The target is a two-component sensor histidine kinase protein.

Target sequence: MPLLLIVDDEVDITDTYSMLLELHGYRVITACHGADALDKARQHWPDLVISDCMMPVMNGLELCAALRRLPGGAQLPVILCSGAPERHDLSQSSHNLFLRKPVFFDRLLEEIGRLLPGRP

Starting minibinder sequence: SKLKEKFLELIEEIAKEFGVDYEEMKRSAELFAELVEEKAKDESDEEKWKLYRLYAYFYERILKKQQ

Structure prediction before any mutation:
Amino acid sequence: MPLLLIVDDEVDITDTYSMLLELHGYRVITACHGADALDKARQHWPDLVISDCMMPVMNGLELCAALRRLPGGAQLPVILCSGAPERHDLSQSSHNLFLRKPVFFDRLLEEIGRLLPGRP
Amino acid sequence: SKLKEKFLELIEEIAKEFGVDYEEMKRSAELFAELVEEKAKDESDEEKWKLYRLYAYFYERILKKQQ
């Protein structure tokens, strides 16, 4: 059962994504910002990360860069979500996918399935 | 089910209010409704409705925040 790490500074968002994704058969851990997410990834290495871009303490772009420096991080799928258009100067981070909010659940499930290792 | 229909009417109202493509939002909402009916089939209508409202409120908050 794949482990997903969901990162967003709004508890309602992480709670709802957790509930939706668990109903679909995923395991979910949540984090409230990039530094929290990094700590949790070190403890329980996820199969995929979904993170908001704009967060206090450590934003999603910084989180992605930090994850890439960890063992196994080069292969870790990372989805970034933002309400703003992808900025050229920072959009060149090593994330795998950038999704413009609102990100509906059907689209999110489709992209998760496409990025997870071993998916047909 | 009548509960699913009520939920989808709420989703349509939200899509209209915020100018979002209803068909896209509906596909996501229908997937969620299928999961609720499958995974929570033994729950009361009240408990199921809490899940539907949480879903609807979640997207309403996201769309409102983007305004």
């Amino acid at each position: 059962m794949p482990l997903l790490l969901i990162v967003d500074d709004e508890v309602d968002i992480t709670d709802t994504y957790s509930m939706l994704l668990e109903l679909h058969g995923y395991r979910v851990i949540t984090a409230c910002h990039g530094a929290d997410a990094l700590d949790k990834a070190r403890q329980h290495w996820p199969d995929l990360v979904i993170s908001d871009c704009m967060m206090p303490v450590m934003n999603g772009l910084e989180l992605c860069a930090a994850l890439r420096r960890l063992p196994g991080g080069a292969q870790l799928p990372v989805i970034l979500c933002s309400g703003a258009p992808e900025r050229h100067d920072l959009s060149q981070s090593s994330h795998n996918l950038f999704l413009r909010k609102p990100v509906f659940f059907d689209r999110l499930l489709e992209e998760i399935g496409r990025l997870l290792p071993g998916r047909p | 089910s009548k509960l699913k229909e009520k939920f989808l009417e709420l989703i349509e109202e939200i899509a209209k209010e915020f100018g979002v493509d209803y068909e896209e939002m509906k596909r996501s909402a229908e997937l969620f409704a299928e999961l609720v009916e499958e995974k929570a089939k033994d729950e009361s209508d009240e408990e199921k409705w809490k899940l539907y409202r949480l879903y609807a409120y979640f997207y309403e908050r996201i769309l409102k925040k983007q305004q």

All structures and binding effects here are computed, not measured.

What is the verdict on the binder substitutions M25->S, L31->K and Q66->D, made to a start with no reliable pose to show what these residues touch? Predicted to be detrimental. The new design cannot be placed reliably either, so contacts offer no explanation, and the start remains the running best.

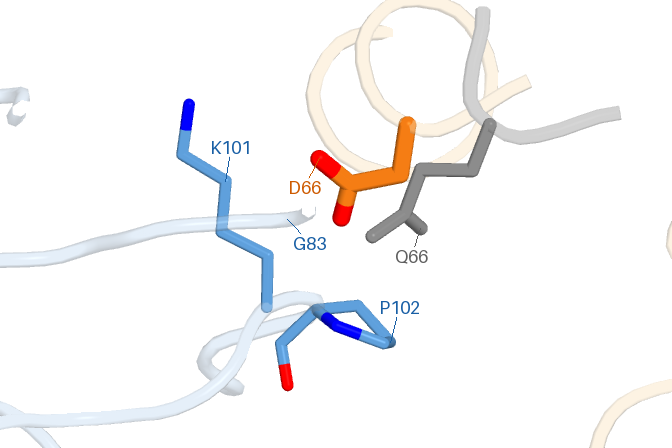
Q66->D near target G83, K101 and P102, with the old side chain gray, the new one orange and target residues blue. Dashes in these pictures mark polar contacts in a single prediction; some don't hold up in repeat predictions, and the text doesn't count them.

Does R27->E, a charge reversal in binder helix 2 with no known contacts to go on, make the binder less effective? Yes, predicted binding weakens. The pose is still uncertain, and R27 stays.

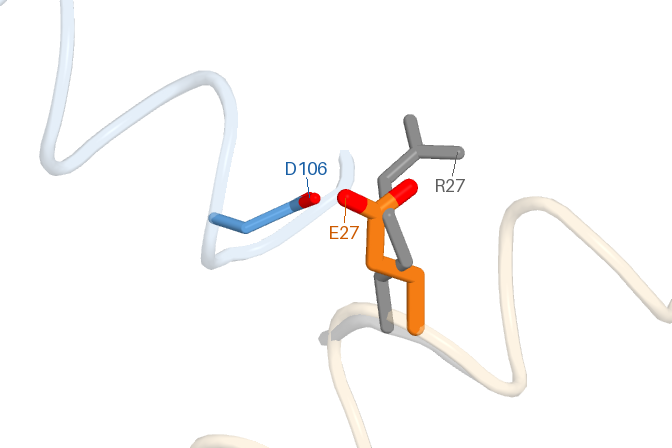
R27->E beside target D106.

Real talk: is M25->F, also in helix 2 of the unplaced binder, bad news? No, good news: predicted binding rises, and this becomes the running best. The binder now docks convincingly, with F25 against target F104. An aromatic ring probably gives that loop phenylalanine a broader, firmer partner than flexible methionine does.

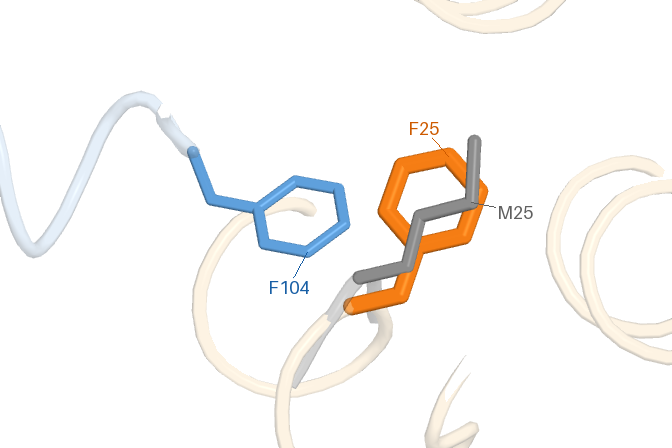
M25->F beside target F104.

In helix 3, binder L54 touches target M19, and binder K65 forms a salt bridge with target E10. Binder Y59 rests on target F104 and hydrogen-bonds to the backbone of target V103 and F105. The verdict on L54->F, Y59->F and K65->T together? Severely detrimental in the prediction, with no dependable pose, so none is kept. Losing the tyrosine hydroxyl and the lysine charge could both hurt, but this design cannot apportion blame.

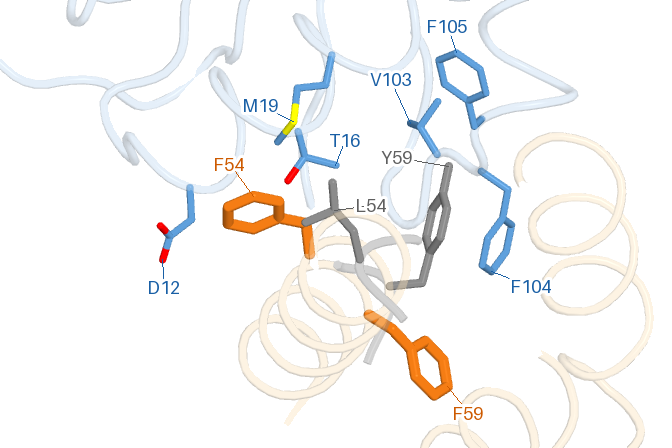
L54->F and Y59->F with target T16, M19 and V103 to F105.

Does F32->Y, where helix 2 meets target L20, render the binder less effective? No, it is predicted to be about equally effective, and F32 stays. The tyrosine still touches L20, suggesting that the ring matters more than the added hydroxyl. Elsewhere, binder Q66 loses its hydrogen bond to the backbone of target K101.

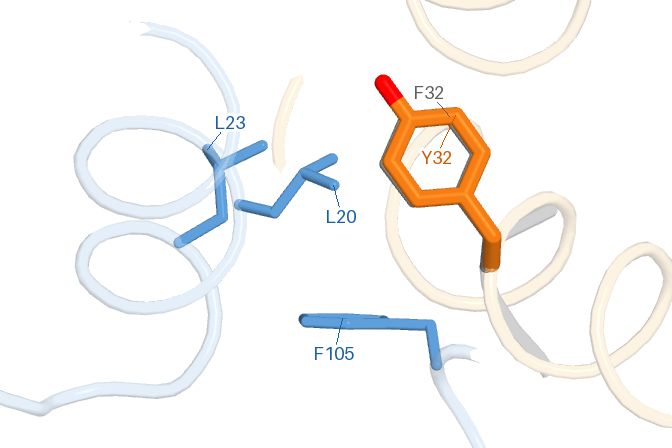
F32->Y with target L20, L23 and F105.

Binder Q66, in helix 3, lies against target K101 as well as bonding to its backbone. Is Q66->M bad news? No, the computed news is neutral, so the running best stands. Methionine gives up the bond but touches target K101 and P102, while binder L54 gains target T16. It looks like an even trade.

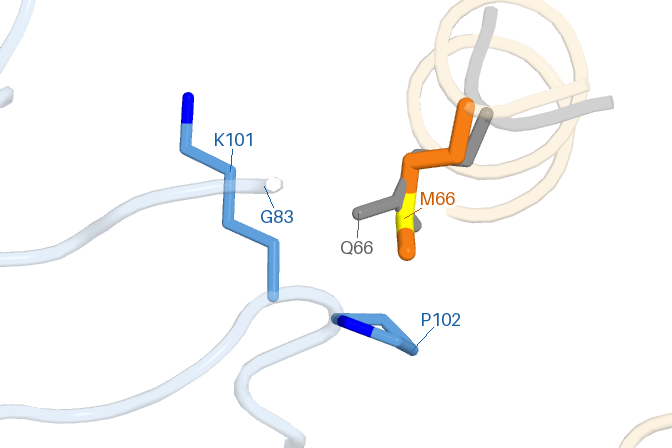
Q66->M with target G83, K101 and P102.

What about F58->L, which shrinks a helix 3 residue lying against target I13, T16 and Y17? The predicted verdict is beneficial, and the leucine is carried forward. It touches target T16, Y17 and L20, and may fit this helical surface more comfortably than the ring does. The gain comes despite binder Q66 losing its backbone hydrogen bond.

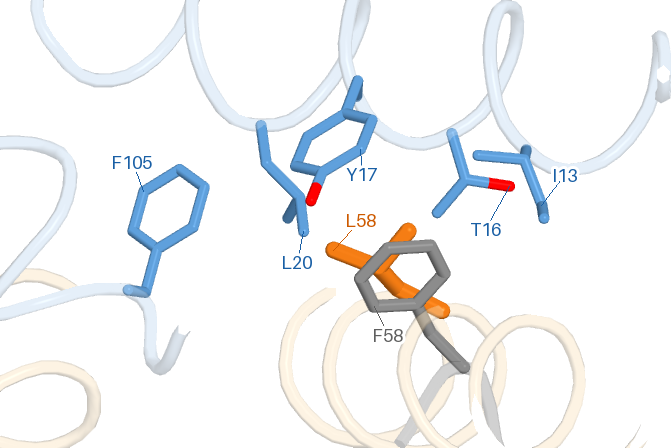
F58->L with target I13, T16, Y17, L20 and F105.

Binder S28, in helix 2, nestles against target F104 and D106 and hydrogen-bonds to the backbone of F105 and D106. Binder L54 touches target T16 and M19, while binder R61 pairs with target E10 and touches I13. Do S28->F, L54->G and R61->E make the binder less effective? Yes, far less by prediction, and all are dropped. No reliable pose survives. Crowding at position 28, lost packing at 54 and charge repulsion at 61 are all plausible causes.

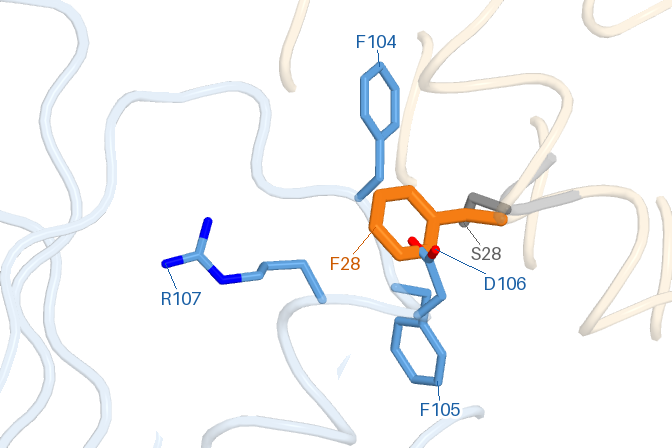
S28->F laid onto the earlier design's pose, with target F104, F105, D106 and R107.

Honestly, is Y59->I bad news, given the tyrosine's contact with target F104 and its bonds to the V103 and F105 backbone? Yes, predicted binding suffers badly, so Y59 stays. The binder no longer settles into a clear position. Isoleucine has neither ring nor hydroxyl, so it probably sacrifices the packing along with the bonds.

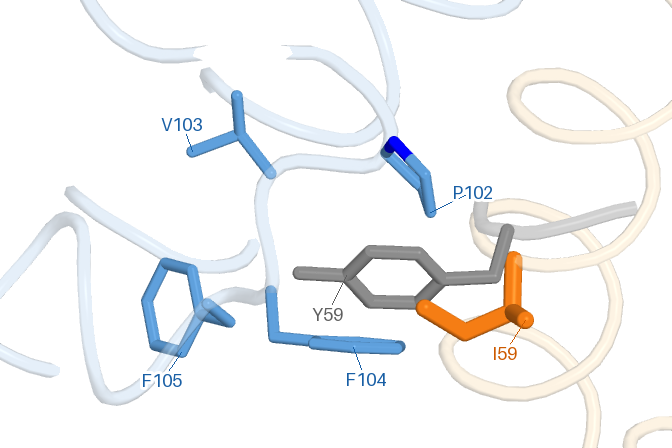
Y59->I with target P102, V103, F104 and F105.

The verdict on R27->P, which removes a salt bridge to target D106? Predicted to be neutral, leaving the running best unchanged. Proline still touches D106, binder L63 gains target F104, and binder L54 loses target M19. The salt bridge seems dispensable, so the earlier glutamate may have hurt by putting a negative charge near D106.

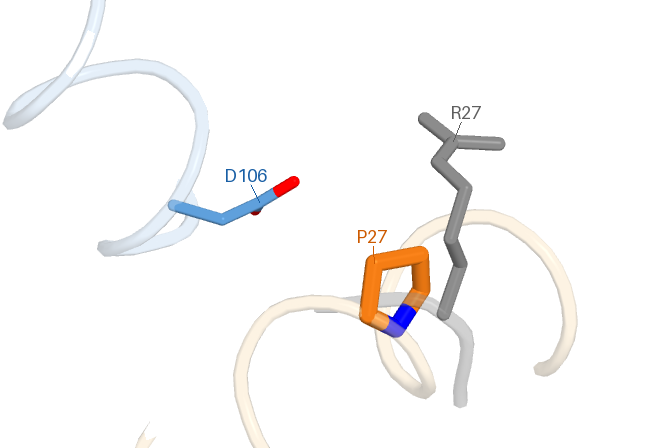
R27->P beside target D106.

Does F25->A, removing the ring that leans on target F104, leave the binder less effective? Yes, modelled binding falls sharply, and F25 is retained. The pose becomes uncertain again, as it is with methionine here, which suggests that ring-to-ring contact helps anchor the binder.

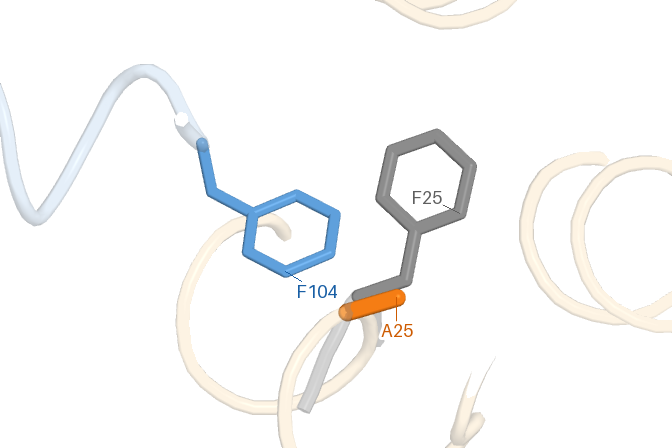
F25->A beside target F104.

Is S28->K bad news where the serine bonds to the backbone of target F105 and D106? Yes, predicted binding suffers greatly, and the substitution is discarded. Lysine might seem a natural partner for acidic D106, but no trustworthy pose emerges. The spot probably needs a short side chain that can bond at close range.

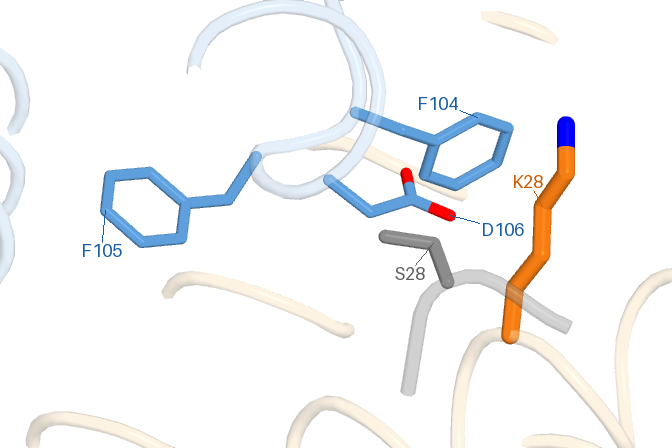
S28->K with target F104, F105 and D106.

S28->Q replaces the same serine, while Y55->E replaces a helix 3 ring touching target L20 and F105. The verdict on the pair? Strongly detrimental to computed binding, with the pose unresolved, so neither is kept. Glutamine may be too long, and glutamate brings charge to a greasy patch. Either could explain the loss.

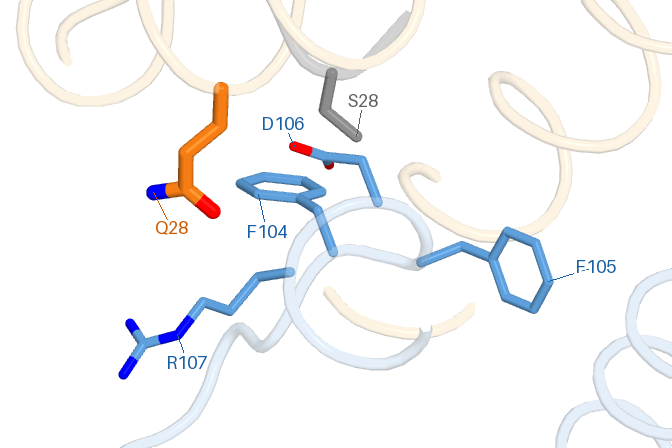
S28->Q with target F104, F105, D106 and R107.

Does L58->I, against target T16, Y17 and L20, make the binder less effective? Yes, predicted binding drops, and L58 stays. The binder's placement becomes doubtful. Isoleucine is the same size but branches closer to the backbone, so shape or a weaker preference for helices is the likely problem.

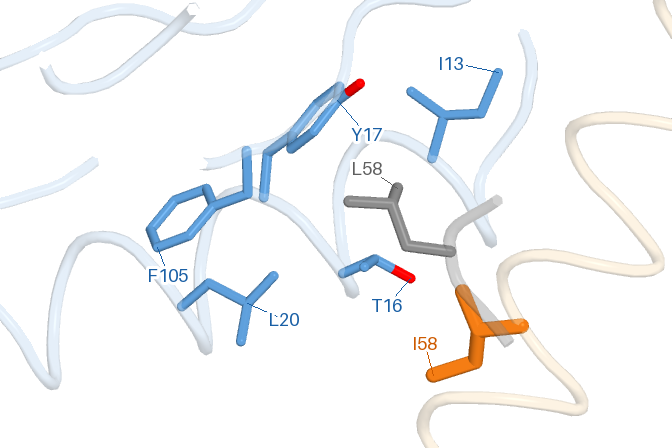
L58->I with target I13, T16, Y17, L20 and F105.

Binder A40 sits in a loop without lasting target contact, and binder L54 touches target T16 and M19. Binder K65 forms salt bridges with target D8, D9 and D52, close to the like-charged target K101. Are A40->V, L54->R and K65->R bad news? No, good news: predicted binding rises, and all three join the running best.

V40 only grazes target L23, while R54 keeps target M19 and hydrogen-bonds to the backbone of target D15. R65, still near K101, adds target E10 to its salt bridges. Binder F32 and L35 also gain target F105. Arginine's broad charged tip plausibly suits the acidic cluster, though no one substitution can claim the credit.

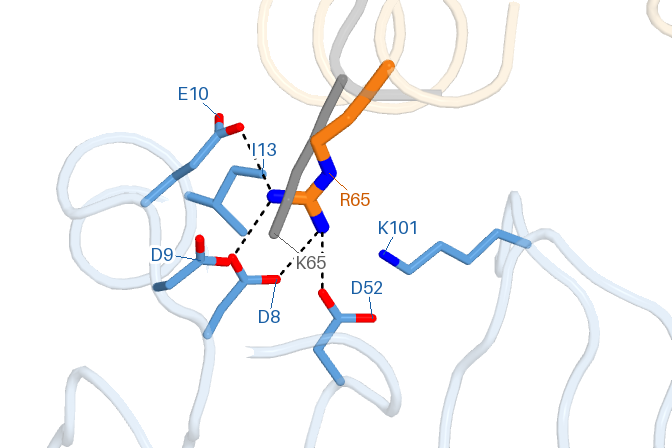
K65->R with target D8, D9, E10, D52 and K101.

The verdict on F32->I, now that this ring spans target M19, L20, L23 and F105? Predicted to be highly detrimental, so F32 remains. Isoleucine reaches only L20 and F105, and binder S28 loses its bond to the backbone of target D106. A full ring seems necessary to cover this wide hydrophobic patch.

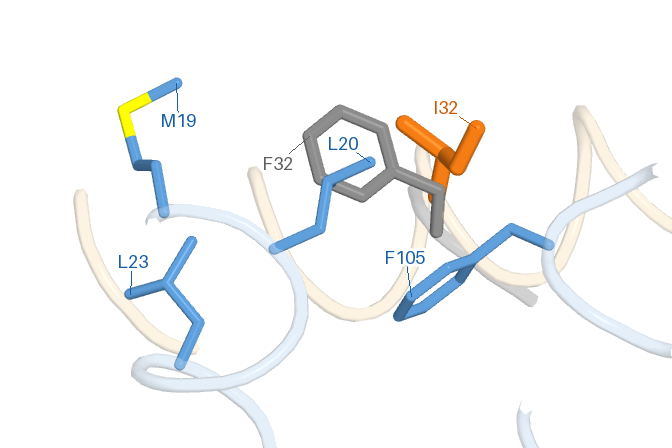
F32->I with target M19, L20, L23 and F105.

In helix 3, binder R53 makes no consistent target contact, while binder Y55 meets target L20 and F105. Do R53->K and Y55->F render the binder less effective? No, it is predicted to be more effective, and both are carried forward. K53 stays off the interface, F55 keeps the same partners, and binder S28 gains contact with target F105 and another hydrogen bond to D106. The oily patch may prefer a ring without a hydroxyl, but neither substitution is tested alone.

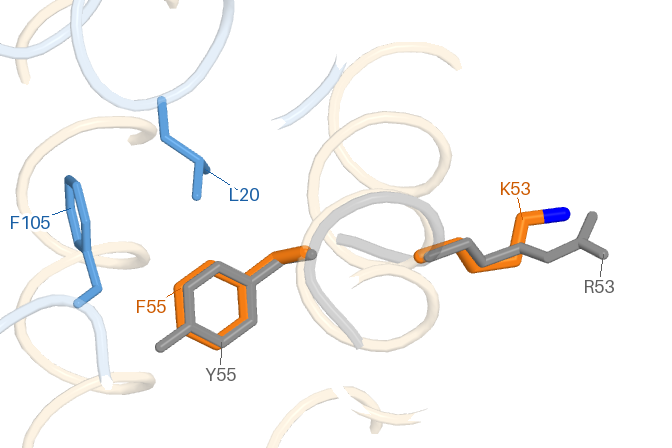
Y55->F and R53->K with target L20 and F105.

Real talk: is A33->F, at a helix 2 position with no regular target contact, bad news? No, predicted binding rises, making this the running best. F33 does not engage the target either, though binder L31 gains target F105 and binder K39 loses target L23. The contacts do not really explain the gain, which might come from packing within the binder.

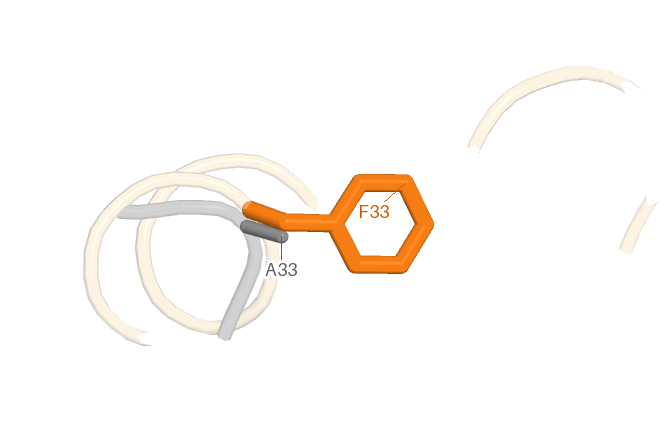
A33->F, with no target residue close enough to draw.

That design is the best overall, with a confidently modelled interface and far better predicted binding than the start. It carries M25->F, A33->F, A40->V, R53->K, L54->R, Y55->F, F58->L and K65->R.

Final sequence: SKLKEKFLELIEEIAKEFGVDYEEFKRSAELFFELVEEKVKDESDEEKWKLYKRFAYLYERILKRQQ

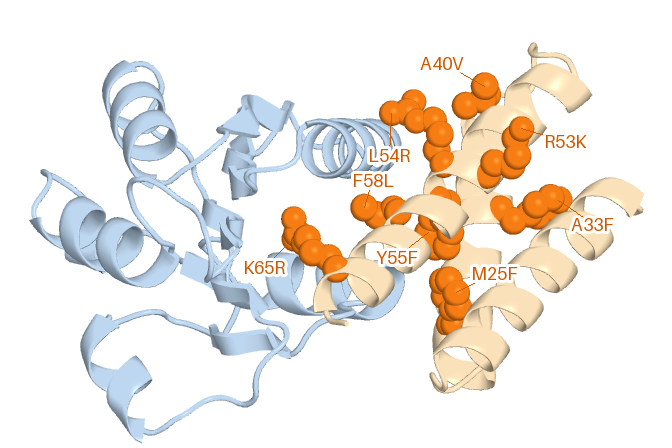
The final complex, with the target pale blue, the binder pale orange and side chains that differ from the start as orange spheres.

So what does this target want? The predictions favor two binder helices covering its hydrophobic face: phenylalanine at 25 against target F104, aromatic rings at 32 and 55 around target L20 and F105, and leucine at 58 against target T16 and Y17. They also favor hydrogen bonds to the target backbone between V103 and D106, supplied by a small serine at 28 and a tyrosine at 59. In the best design, arginine at 61 pairs with target E10 and arginine at 65 with the cluster of D8, D9, E10 and D52, although neither position is tested alone.

Binder positions 27 and 66 appear more forgiving, apart from acidic replacements, which occur only in designs with poorer predictions. The predictions argue against long or bulky side chains at 28, against removing the rings at 25, 32 or 59, and against treating isoleucine as a stand-in for leucine at 58.